# Shaping a nanobody against a DUF4143 domain

A lone tryptophan, large and aromatic, sits near the end of this target sequence, from a DUF4143 domain-containing protein of Actinomycetes. The binder is a nanobody, whose variable loops are CDR1, CDR2 and CDR3. All structures and binding effects here come from computation, not experiment.

Target: MDVILENRQRQVVAIEVKAASTVRSDDFTGLRRVADRLGDDLIAGIVLYTGTSTLPFGDRMRAVPVSALWQL

Starting nanobody: QVQLQESGGGLVQAGGSLRLSCAASGGTSSIFADGWFRQAPGKEREFVAASFRAVDFKYYADSVRGRFTISRDNAKNTVYLEMNSLKPEDTAVYYCAAAVRLRVDSGFFTSESFWGQGTQVTVSS

Co-folded model of the target and the binder:
Amino acid sequence: MDVILENRQRQVVAIEVKAASTVRSDDFTGLRRVADRLGDDLIAGIVLYTGTSTLPFGDRMRAVPVSALWQL
Amino acid sequence: QVQLQESGGGLVQAGGSLRLSCAASGGTSSIFADGWFRQAPGKEREFVAASFRAVDFKYYADSVRGRFTISRDNAKNTVYLEMNSLKPEDTAVYYCAAAVRLRVDSGFFTSESFWGQGTQVTVSS
């Protein structure tokens, strides 16, 4: 797990970074462990990747294009 | 707000090298990621490279991996793109971008983004 964002209400977004255009369910293993530890405090687990589409990977888990950080 | 200014673009022969700079000012402590994008005539703006400030991870588009390097000088608030082994297909306007205040809600990934004006890179054969 590479980046953690926490707001003043202790809500957390956890981000893994991946240098590939494809994502698999096992890329979320670390983020799911964080979800288990944080419970509802984790509001999203994100794998940033070089693909083009935002893809769901279960509860609160998504693969997101790295370009989305700049709202592209 | 964050202001970005690119420099270092120009004309270069295929196989050559060029280093782009992106000087940042105003509110720069809130930046969590820096990026380079490019737009060739008649094409969509495409991702080139990105670097996170909190972790030492760098992303590259497949088309530039191994040839381009993103780096940062924190003291100067400047991000660089070193471009080597340039090809005519690298010809584009290059933009630097900064991302601040990442927010995620259940359907969307948002941040505030700031962009430079762009610098032209032309690679002749």

Numbering runs sequentially along each chain, not by an antibody scheme. Each candidate adds mutations to the current lead, initially the starting nanobody, and is compared with it. Mutations carry forward only when a candidate takes the lead.

## CDR3 and the hydrophobic face

Candidate 1. Binder Leu102 touches target Leu5, Phe109 rests on target Leu48, Val64 and Leu69, and Ser113 hydrogen-bonds to target Trp70's backbone. In which direction does p.Leu102Arg + p.Phe109Leu + p.Ser113Gly push predicted binding?

Result: Downward. No reliable pose emerges, so contacts cannot explain the drop. Shrinking the ring may leave hydrophobic surface uncovered.

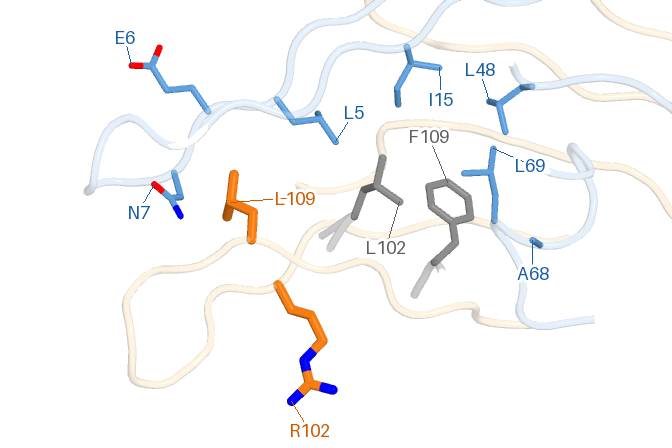
p.Phe109Leu + p.Leu102Arg, overlaid on the earlier pose near target Leu5 and Leu69, with old side chains gray, new ones orange and target residues blue. Dashes in these pictures mark polar contacts in a single prediction; the text follows the consensus of the predictions, so the two can differ.

Candidate 2. Besides those contacts of binder Leu102 and Phe109, Glu112 grazes target Gln71. True or false: p.Leu102Ile + p.Phe109His + p.Glu112Leu would boost predicted affinity.

Result: False; it goes down, and the pose is uncertain. Polar histidine may suit this greasy patch poorly.

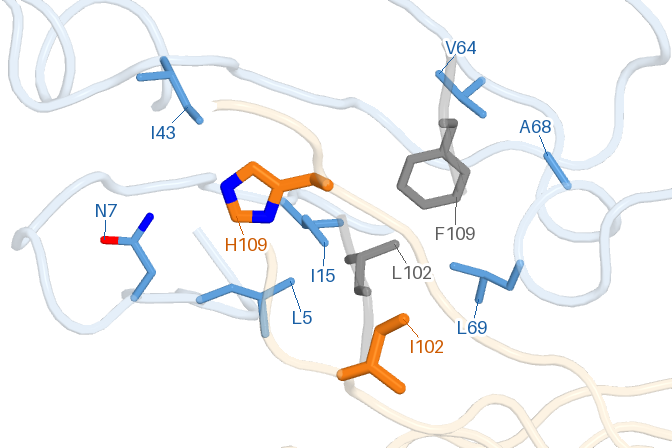
p.Phe109His + p.Leu102Ile, overlaid on the earlier pose near target Leu5 and Leu69.

## CDR2 and the central patch

Candidate 3. Binder Phe57 lies against target Val17, while Ala97 and Ser113 contact target Trp70. True or false: p.Phe57Met + p.Ala97Gly + p.Ser113Asp would favor modelled binding.

Result: False; it is about unchanged. Met57 also reaches target Lys18 and Ala19, perhaps offsetting Gly97's looser fit and the hydrogen bond lost at 113.

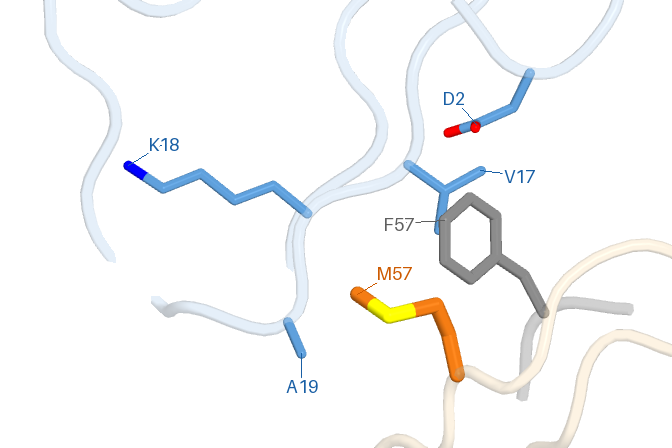
p.Phe57Met beside target Val17, Lys18 and Ala19.

Candidate 4. Binder Phe52 covers target Val3, Val17, Leu48 and Leu69; Phe57 meets target Val17, and Leu102 target Leu5. Which way does p.Phe52Ile + p.Phe57Lys + p.Leu102Arg push predicted binding?

Result: Nowhere; it stays about put. Lys57 forms a salt bridge with target Asp2 and hydrogen-bonds to target Val17's backbone. That may compensate for Ile52 and Arg102 losing grip.

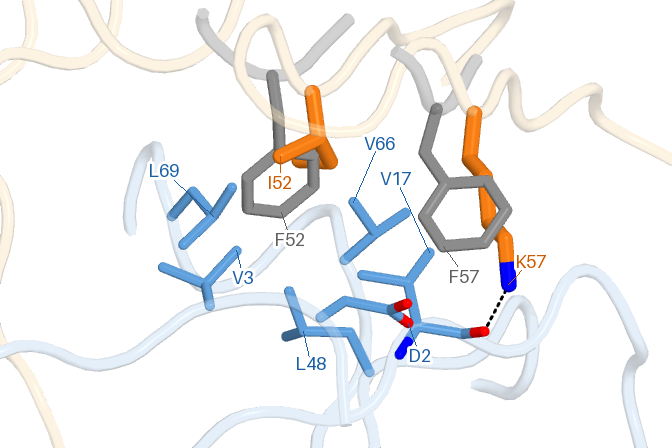
p.Phe52Ile + p.Phe57Lys near target Asp2, Val17 and Leu48.

Candidate 5. Binder Phe52 and Phe109 share target Leu48 and Leu69, and Ala98 brushes target Trp70. True or false: p.Phe52Tyr + p.Ala98Ile + p.Phe109Tyr would raise expected affinity.

Result: False; it falls, with no dependable pose. Burying hydroxyls without hydrogen-bond partners is one possible cost.

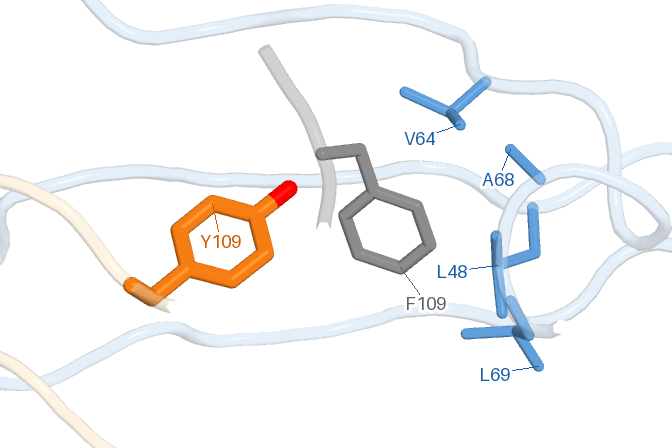
p.Phe109Tyr, overlaid on the earlier pose near target Leu48, Val64 and Leu69.

Candidate 6. Binder Ala33 sits against target Trp70, Phe57 against target Val17, and Leu102 against target Leu5. True or false: p.Ala33Asn + p.Phe57Met + p.Leu102Trp would favor predicted binding.

Result: False; it would disfavor binding, and the pose is unresolved. Met57 is tolerated in candidate 3, so suspicion falls on the bulkier Asn33 or Trp102.

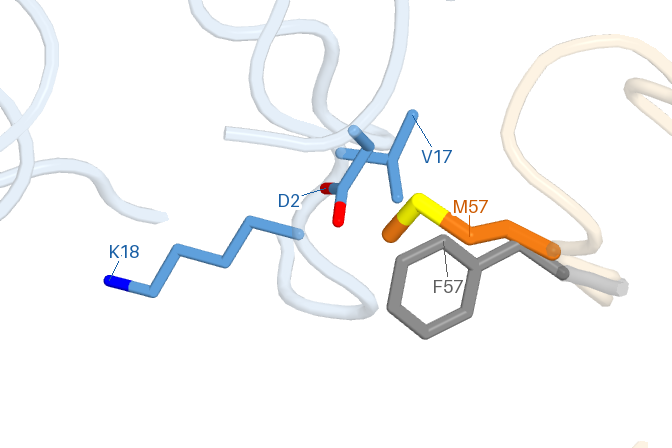
p.Phe57Met, overlaid on the earlier pose near target Asp2 and Val17.

## CDR1 and the interface rim

Candidate 7. Binder Asp34 makes only glancing contact with target Trp70. In which direction does p.Asp34Val push modelled binding?

Result: Sharply upward, and this becomes the current lead. Val34 still only grazes the tryptophan, but binder Phe108 gains target Ile46 and Val64, and binder Ser113 hydrogen-bonds to target Gln71. The effect is probably indirect: replacing a charge with a strand-favoring side chain may settle the neighboring loops.

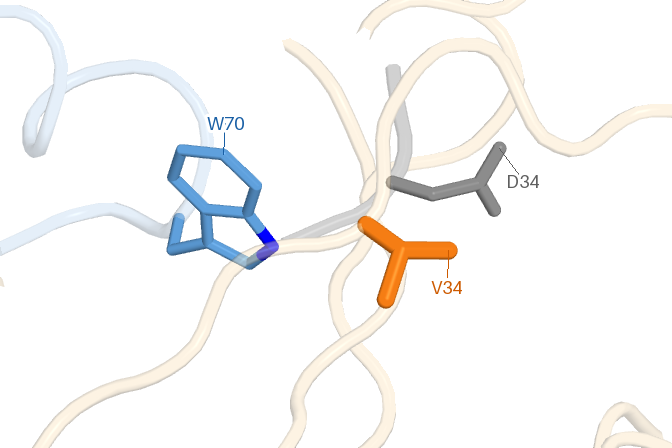
p.Asp34Val beside target Trp70.

Candidate 8. Binder Val55 touches target Asp2, Phe57 now spans target Val17 to Ala19, and Arg103 skims target Leu5. True or false: p.Val55Ile + p.Phe57Met + p.Arg103Met would boost computed affinity.

Result: False; it stays about level. Ile55 and Met103 behave like their predecessors, while Met57 drifts off and binder Tyr59 loses backbone bonds to the target. These contacts may have some slack.

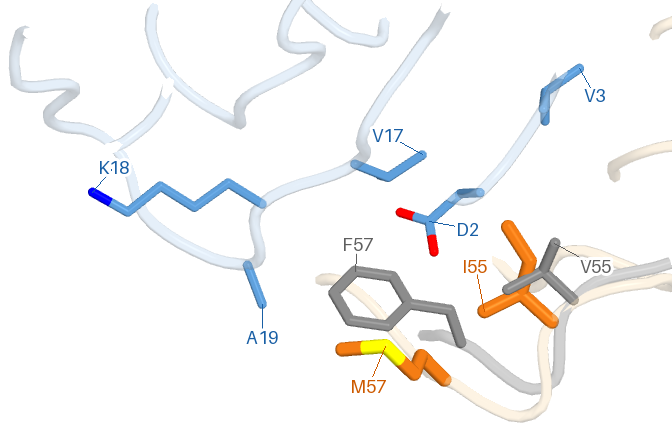
p.Phe57Met + p.Val55Ile near target Asp2 and Val17.

## The CDR3 tip and its supports

Candidate 9. Binder Phe57 spans target Val17 to Ala19, Val104 contacts target Leu5 to Asn7 and Val13, and Gly107's backbone bonds to target Arg62. True or false: p.Phe57Lys + p.Val104Leu + p.Gly107Ser would favor predicted binding.

Result: True, and it takes the lead. Lys57 again pairs with target Asp2, and the longer Leu104 adds target Gln11 and Val12, though Ser107 loses contact. Charge pairing and wider coverage plausibly help, but neither is isolated.

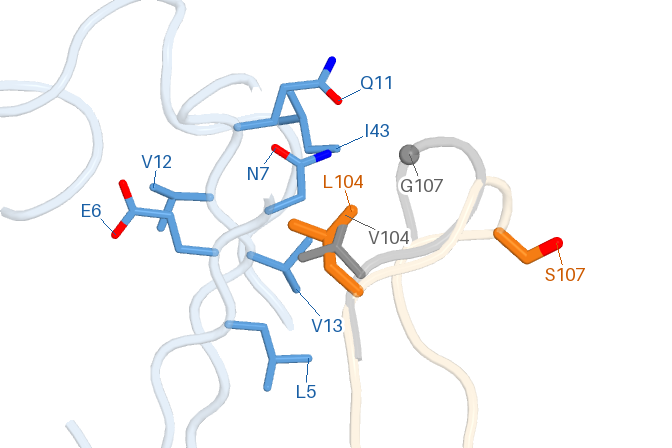
p.Val104Leu + p.Gly107Ser near target Leu5, Gln11, Val12 and Val13.

Candidate 10. Binder Phe109 nestles among target Ile15, Ile46, Leu48, Val64, Ala68 and Leu69; Ser111 bonds to target Leu69's backbone and Gln71. Which way does p.Phe109Ile + p.Ser111Thr push expected binding?

Result: Downward. Ile109 shifts to target Leu5 and Val13, and Thr111 loses the bond to target Leu69. Vacating the hydrophobic patch is a likely cost in this lead.

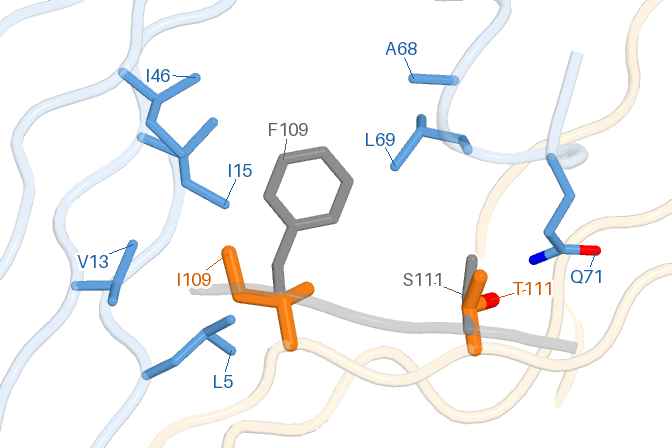
p.Phe109Ile + p.Ser111Thr near target Leu5, Val13, Leu69 and Gln71.

Candidate 11. Binder Asp105 has no lasting contact, while Phe108 leans on target Val13, Ile43, Ala44 and Arg62. True or false: p.Asp105Val + p.Phe108Gly would raise predicted affinity.

Result: True, it goes up, giving a new lead. Both new residues touch the target only lightly, but binder Leu104 reaches target Ile43 and Ser107's backbone bonds to target Arg62. Shedding a ring and a charge may let the loop seat better.

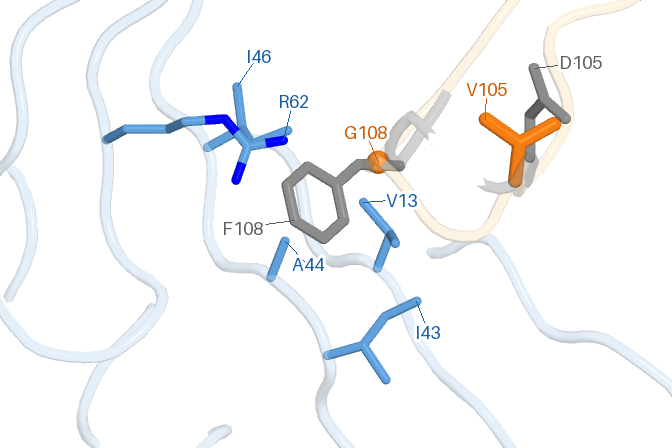
p.Phe108Gly + p.Asp105Val near target Val13, Ile43 and Arg62.

Candidate 12. Binder Arg53 has no stable contact, Ser106 grazes target Ile43, and Phe109 fills the patch around target Leu48 and Leu69. True or false: p.Arg53Val + p.Ser106Pro + p.Phe109Leu would favor modelled binding.

Result: False; it would strongly disfavor it. Val53 stays clear and Pro106's backbone bonds to target Arg62, but Leu109 keeps only target Ile46 and Leu69. Binder Leu104 also slips off target Leu5 and Glu6. Thinner packing is the likely cause.

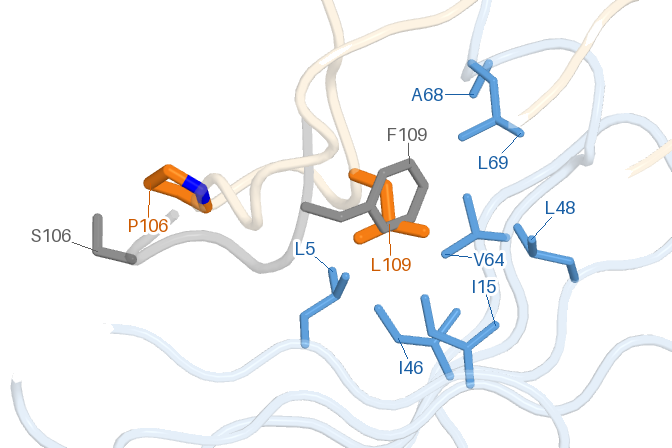
p.Phe109Leu + p.Ser106Pro near target Ile46, Leu48 and Leu69.

## Backbone bonds and the target's tail

Candidate 13. Binder Tyr59 bonds to target Val17's backbone and touches target Lys18, Ala19 and Thr50; Ala97 holds target Trp70, which Ala98 brushes. In which direction does p.Tyr59Met + p.Ala97Phe + p.Ala98Asn push computed binding?

Result: Downward. Met59 and Phe97 still pack but lose their hydrogen bonds, Asn98 disengages, and binder Ala33 leaves target Trp70. The added ring may crowd the tryptophan.

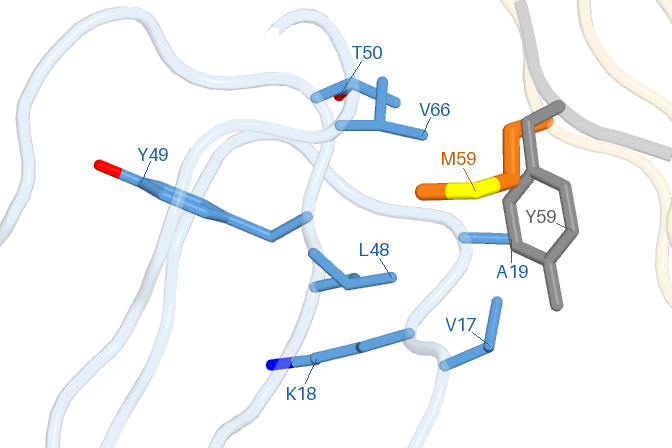
p.Tyr59Met near target Val17, Thr50 and Val66.

Candidate 14. Binder Arg101 lacks a steady partner, Ser106 skims target Ile43, and Ser111 bonds to target Leu69 and Gln71. True or false: p.Arg101Val + p.Ser106Pro + p.Ser111Thr would boost predicted affinity.

Result: True, and this becomes the lead. Val101 takes over target Leu5 from binder Leu102, Pro106's backbone bonds to target Arg62, and Thr111 adds a side-chain bond to target Gln71. Pro106 and Thr111 also appear in candidates 12 and 10, hinting that replacing Phe109 drives those setbacks.

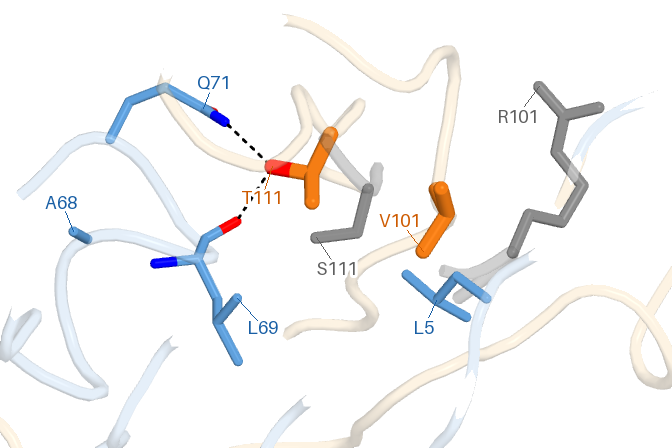
p.Ser111Thr + p.Arg101Val near target Leu5, Leu69 and Gln71.

## Across CDR2 and CDR3

Candidate 15. Binder Phe52 covers target Val17, Leu48 and Val66, Ser107 bonds to target Arg62, and Ser113 contacts target Trp70 and Gln71. True or false: p.Phe52Ile + p.Ser107Gly + p.Ser113Gly would favor expected binding.

Result: False; it is essentially unaffected. All three contacts loosen, while binder Phe109 gains target Val13 and Ile46, possibly compensating.

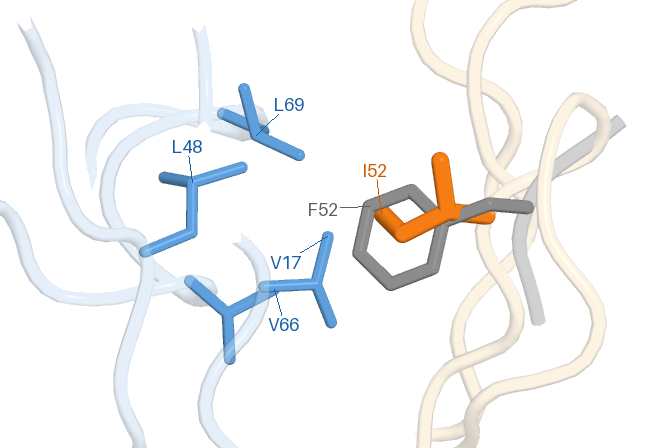
p.Phe52Ile near target Val17, Leu48 and Val66.

Candidate 16. Binder Val55 touches target Asp2, Pro106 bonds to target Arg62, and Phe109 now meets target Leu5, Ile15 and Leu69. Which way does p.Val55Thr + p.Pro106Arg + p.Phe109Ile push predicted binding?

Result: Nowhere much. Thr55 keeps its contact, and Arg106 keeps a backbone bond that needs no particular side chain. Ile109 holds target Val13 and Leu69, so the ring's value seems to depend on context.

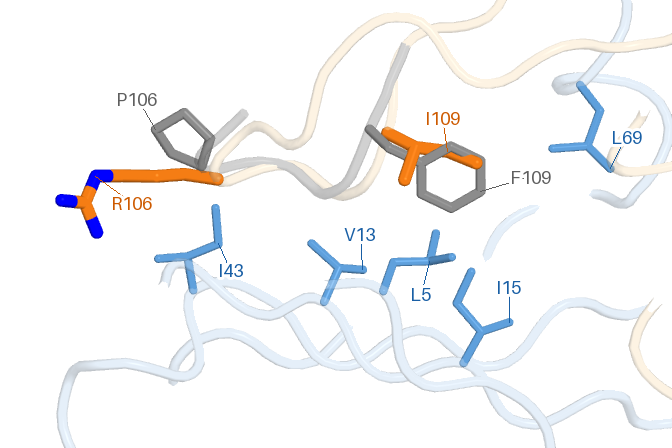
p.Phe109Ile + p.Pro106Arg near target Val13, Ile43 and Leu69.

## Around the tryptophan and the strands

Candidate 17. Binder Gly35 grazes target Trp70, Leu104 spans target Leu5 to Asn7, Val12 and Val13, and Phe109 meets target Leu5, Ile15 and Leu69. True or false: p.Gly35Asp + p.Leu104Gln + p.Phe109Met would raise modelled affinity.

Result: False; it drops steeply, with no trustworthy pose. A charge beside the tryptophan and a polar group at 104 are both plausible causes.

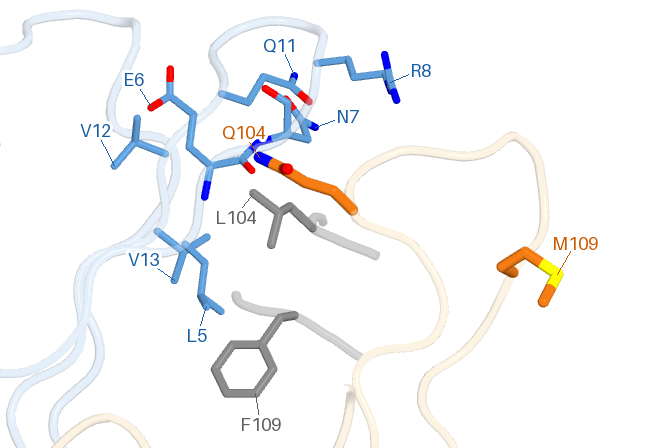
p.Leu104Gln + p.Phe109Met, overlaid on the earlier pose near target Leu5 and Val13.

Candidate 18. Binder Ala33 and Ala99 flank target Trp70, and Tyr59 bonds to the backbones of target Lys18 and Leu48. True or false: p.Ala33Lys + p.Tyr59Phe + p.Ala99Val would favor predicted binding.

Result: False; it would heavily disfavor it. Phe59 loses both bonds, and Val99 keeps its packing. Lys33 bonds to target Val66's backbone, but binder Phe37, Phe47 and Ala97 lose contacts, suggesting crowding around the tryptophan.

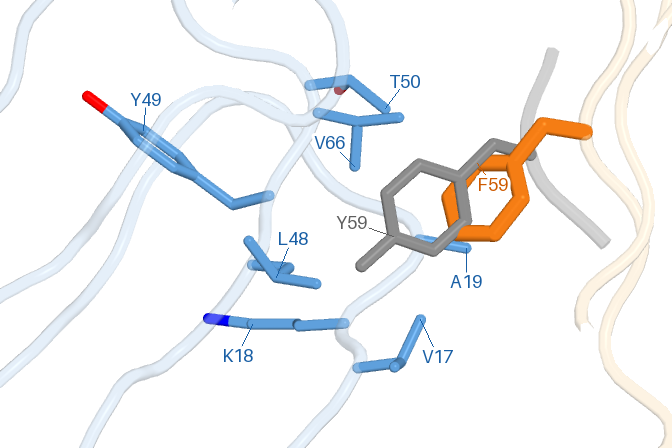
p.Tyr59Phe near target Lys18, Leu48 and Thr50.

Candidate 19. Binder Phe52 and Tyr59 share target Val17, Leu48 and Val66, while Ala99 touches target Leu69 and Trp70. In which direction does p.Phe52Ile + p.Tyr59Glu + p.Ala99Met push computed binding?

Result: It stays about put. Ile52 keeps only target Val17, Glu59 makes no backbone bonds, and Met99 retains its packing. The contacts do not explain this tolerance, but it argues against blaming candidate 18 on Tyr59's lost bonds alone.

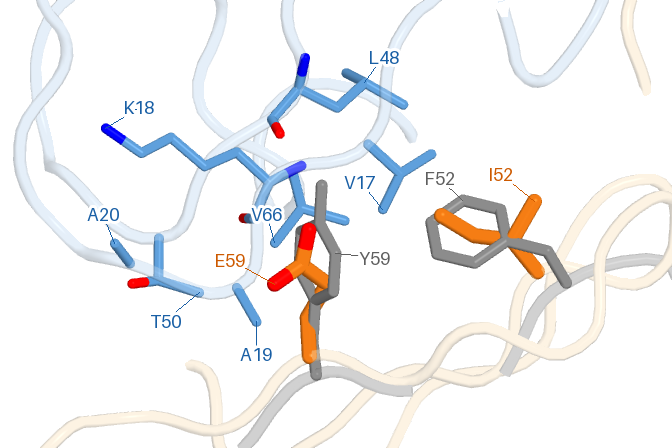
p.Tyr59Glu + p.Phe52Ile near target Val17, Thr50 and Val66.

## The whole interface

The best design is candidate 14, which also carries the mutations of candidates 7, 9 and 11. Its predicted binding is far better than the start's, and its interface is confidently modelled.

Final nanobody: QVQLQESGGGLVQAGGSLRLSCAASGGTSSIFAVGWFRQAPGKEREFVAASFRAVDKKYYADSVRGRFTISRDNAKNTVYLEMNSLKPEDTAVYYCAAAVVLRLVPSGFTTESFWGQGTQVTVSS

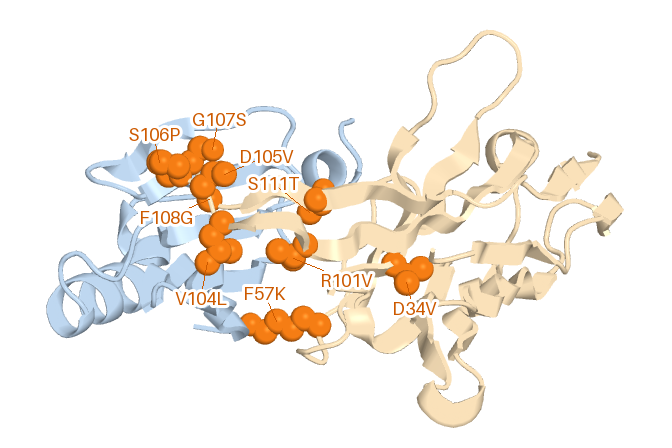
The final complex, with the target pale blue, the binder pale orange and side chains that differ from the start as orange spheres.

The predictions favor enclosing target Trp70 with small binder residues, Ala33 and Ala97, backed by the framework aromatics Phe37 and Trp115. Valine is clearly preferred to aspartate at binder position 34, the only mutation tested alone.

On the target's hydrophobic face, they favor binder Phe109 against Ile15 and Leu69, with aliphatic Val101 and Leu104 over the strand bearing Leu5. Glycine at 108 accompanies a gain, so more bulk is not always better.

At the edges, the best model pairs binder Lys57 with target Asp2, Thr111 with target Leu69 and Gln71, and the backbone at 106 and 107 with target Arg62. Binder Phe52 and Tyr59 cover target Val17, Leu48 and Val66, though both can be replaced in some combinations.

The predictions discourage larger or polar side chains at binder 33, bulk at 97, charge at 35, polarity at 104 and most replacements of Phe109. These warnings come from combined mutations, so each remains an inference.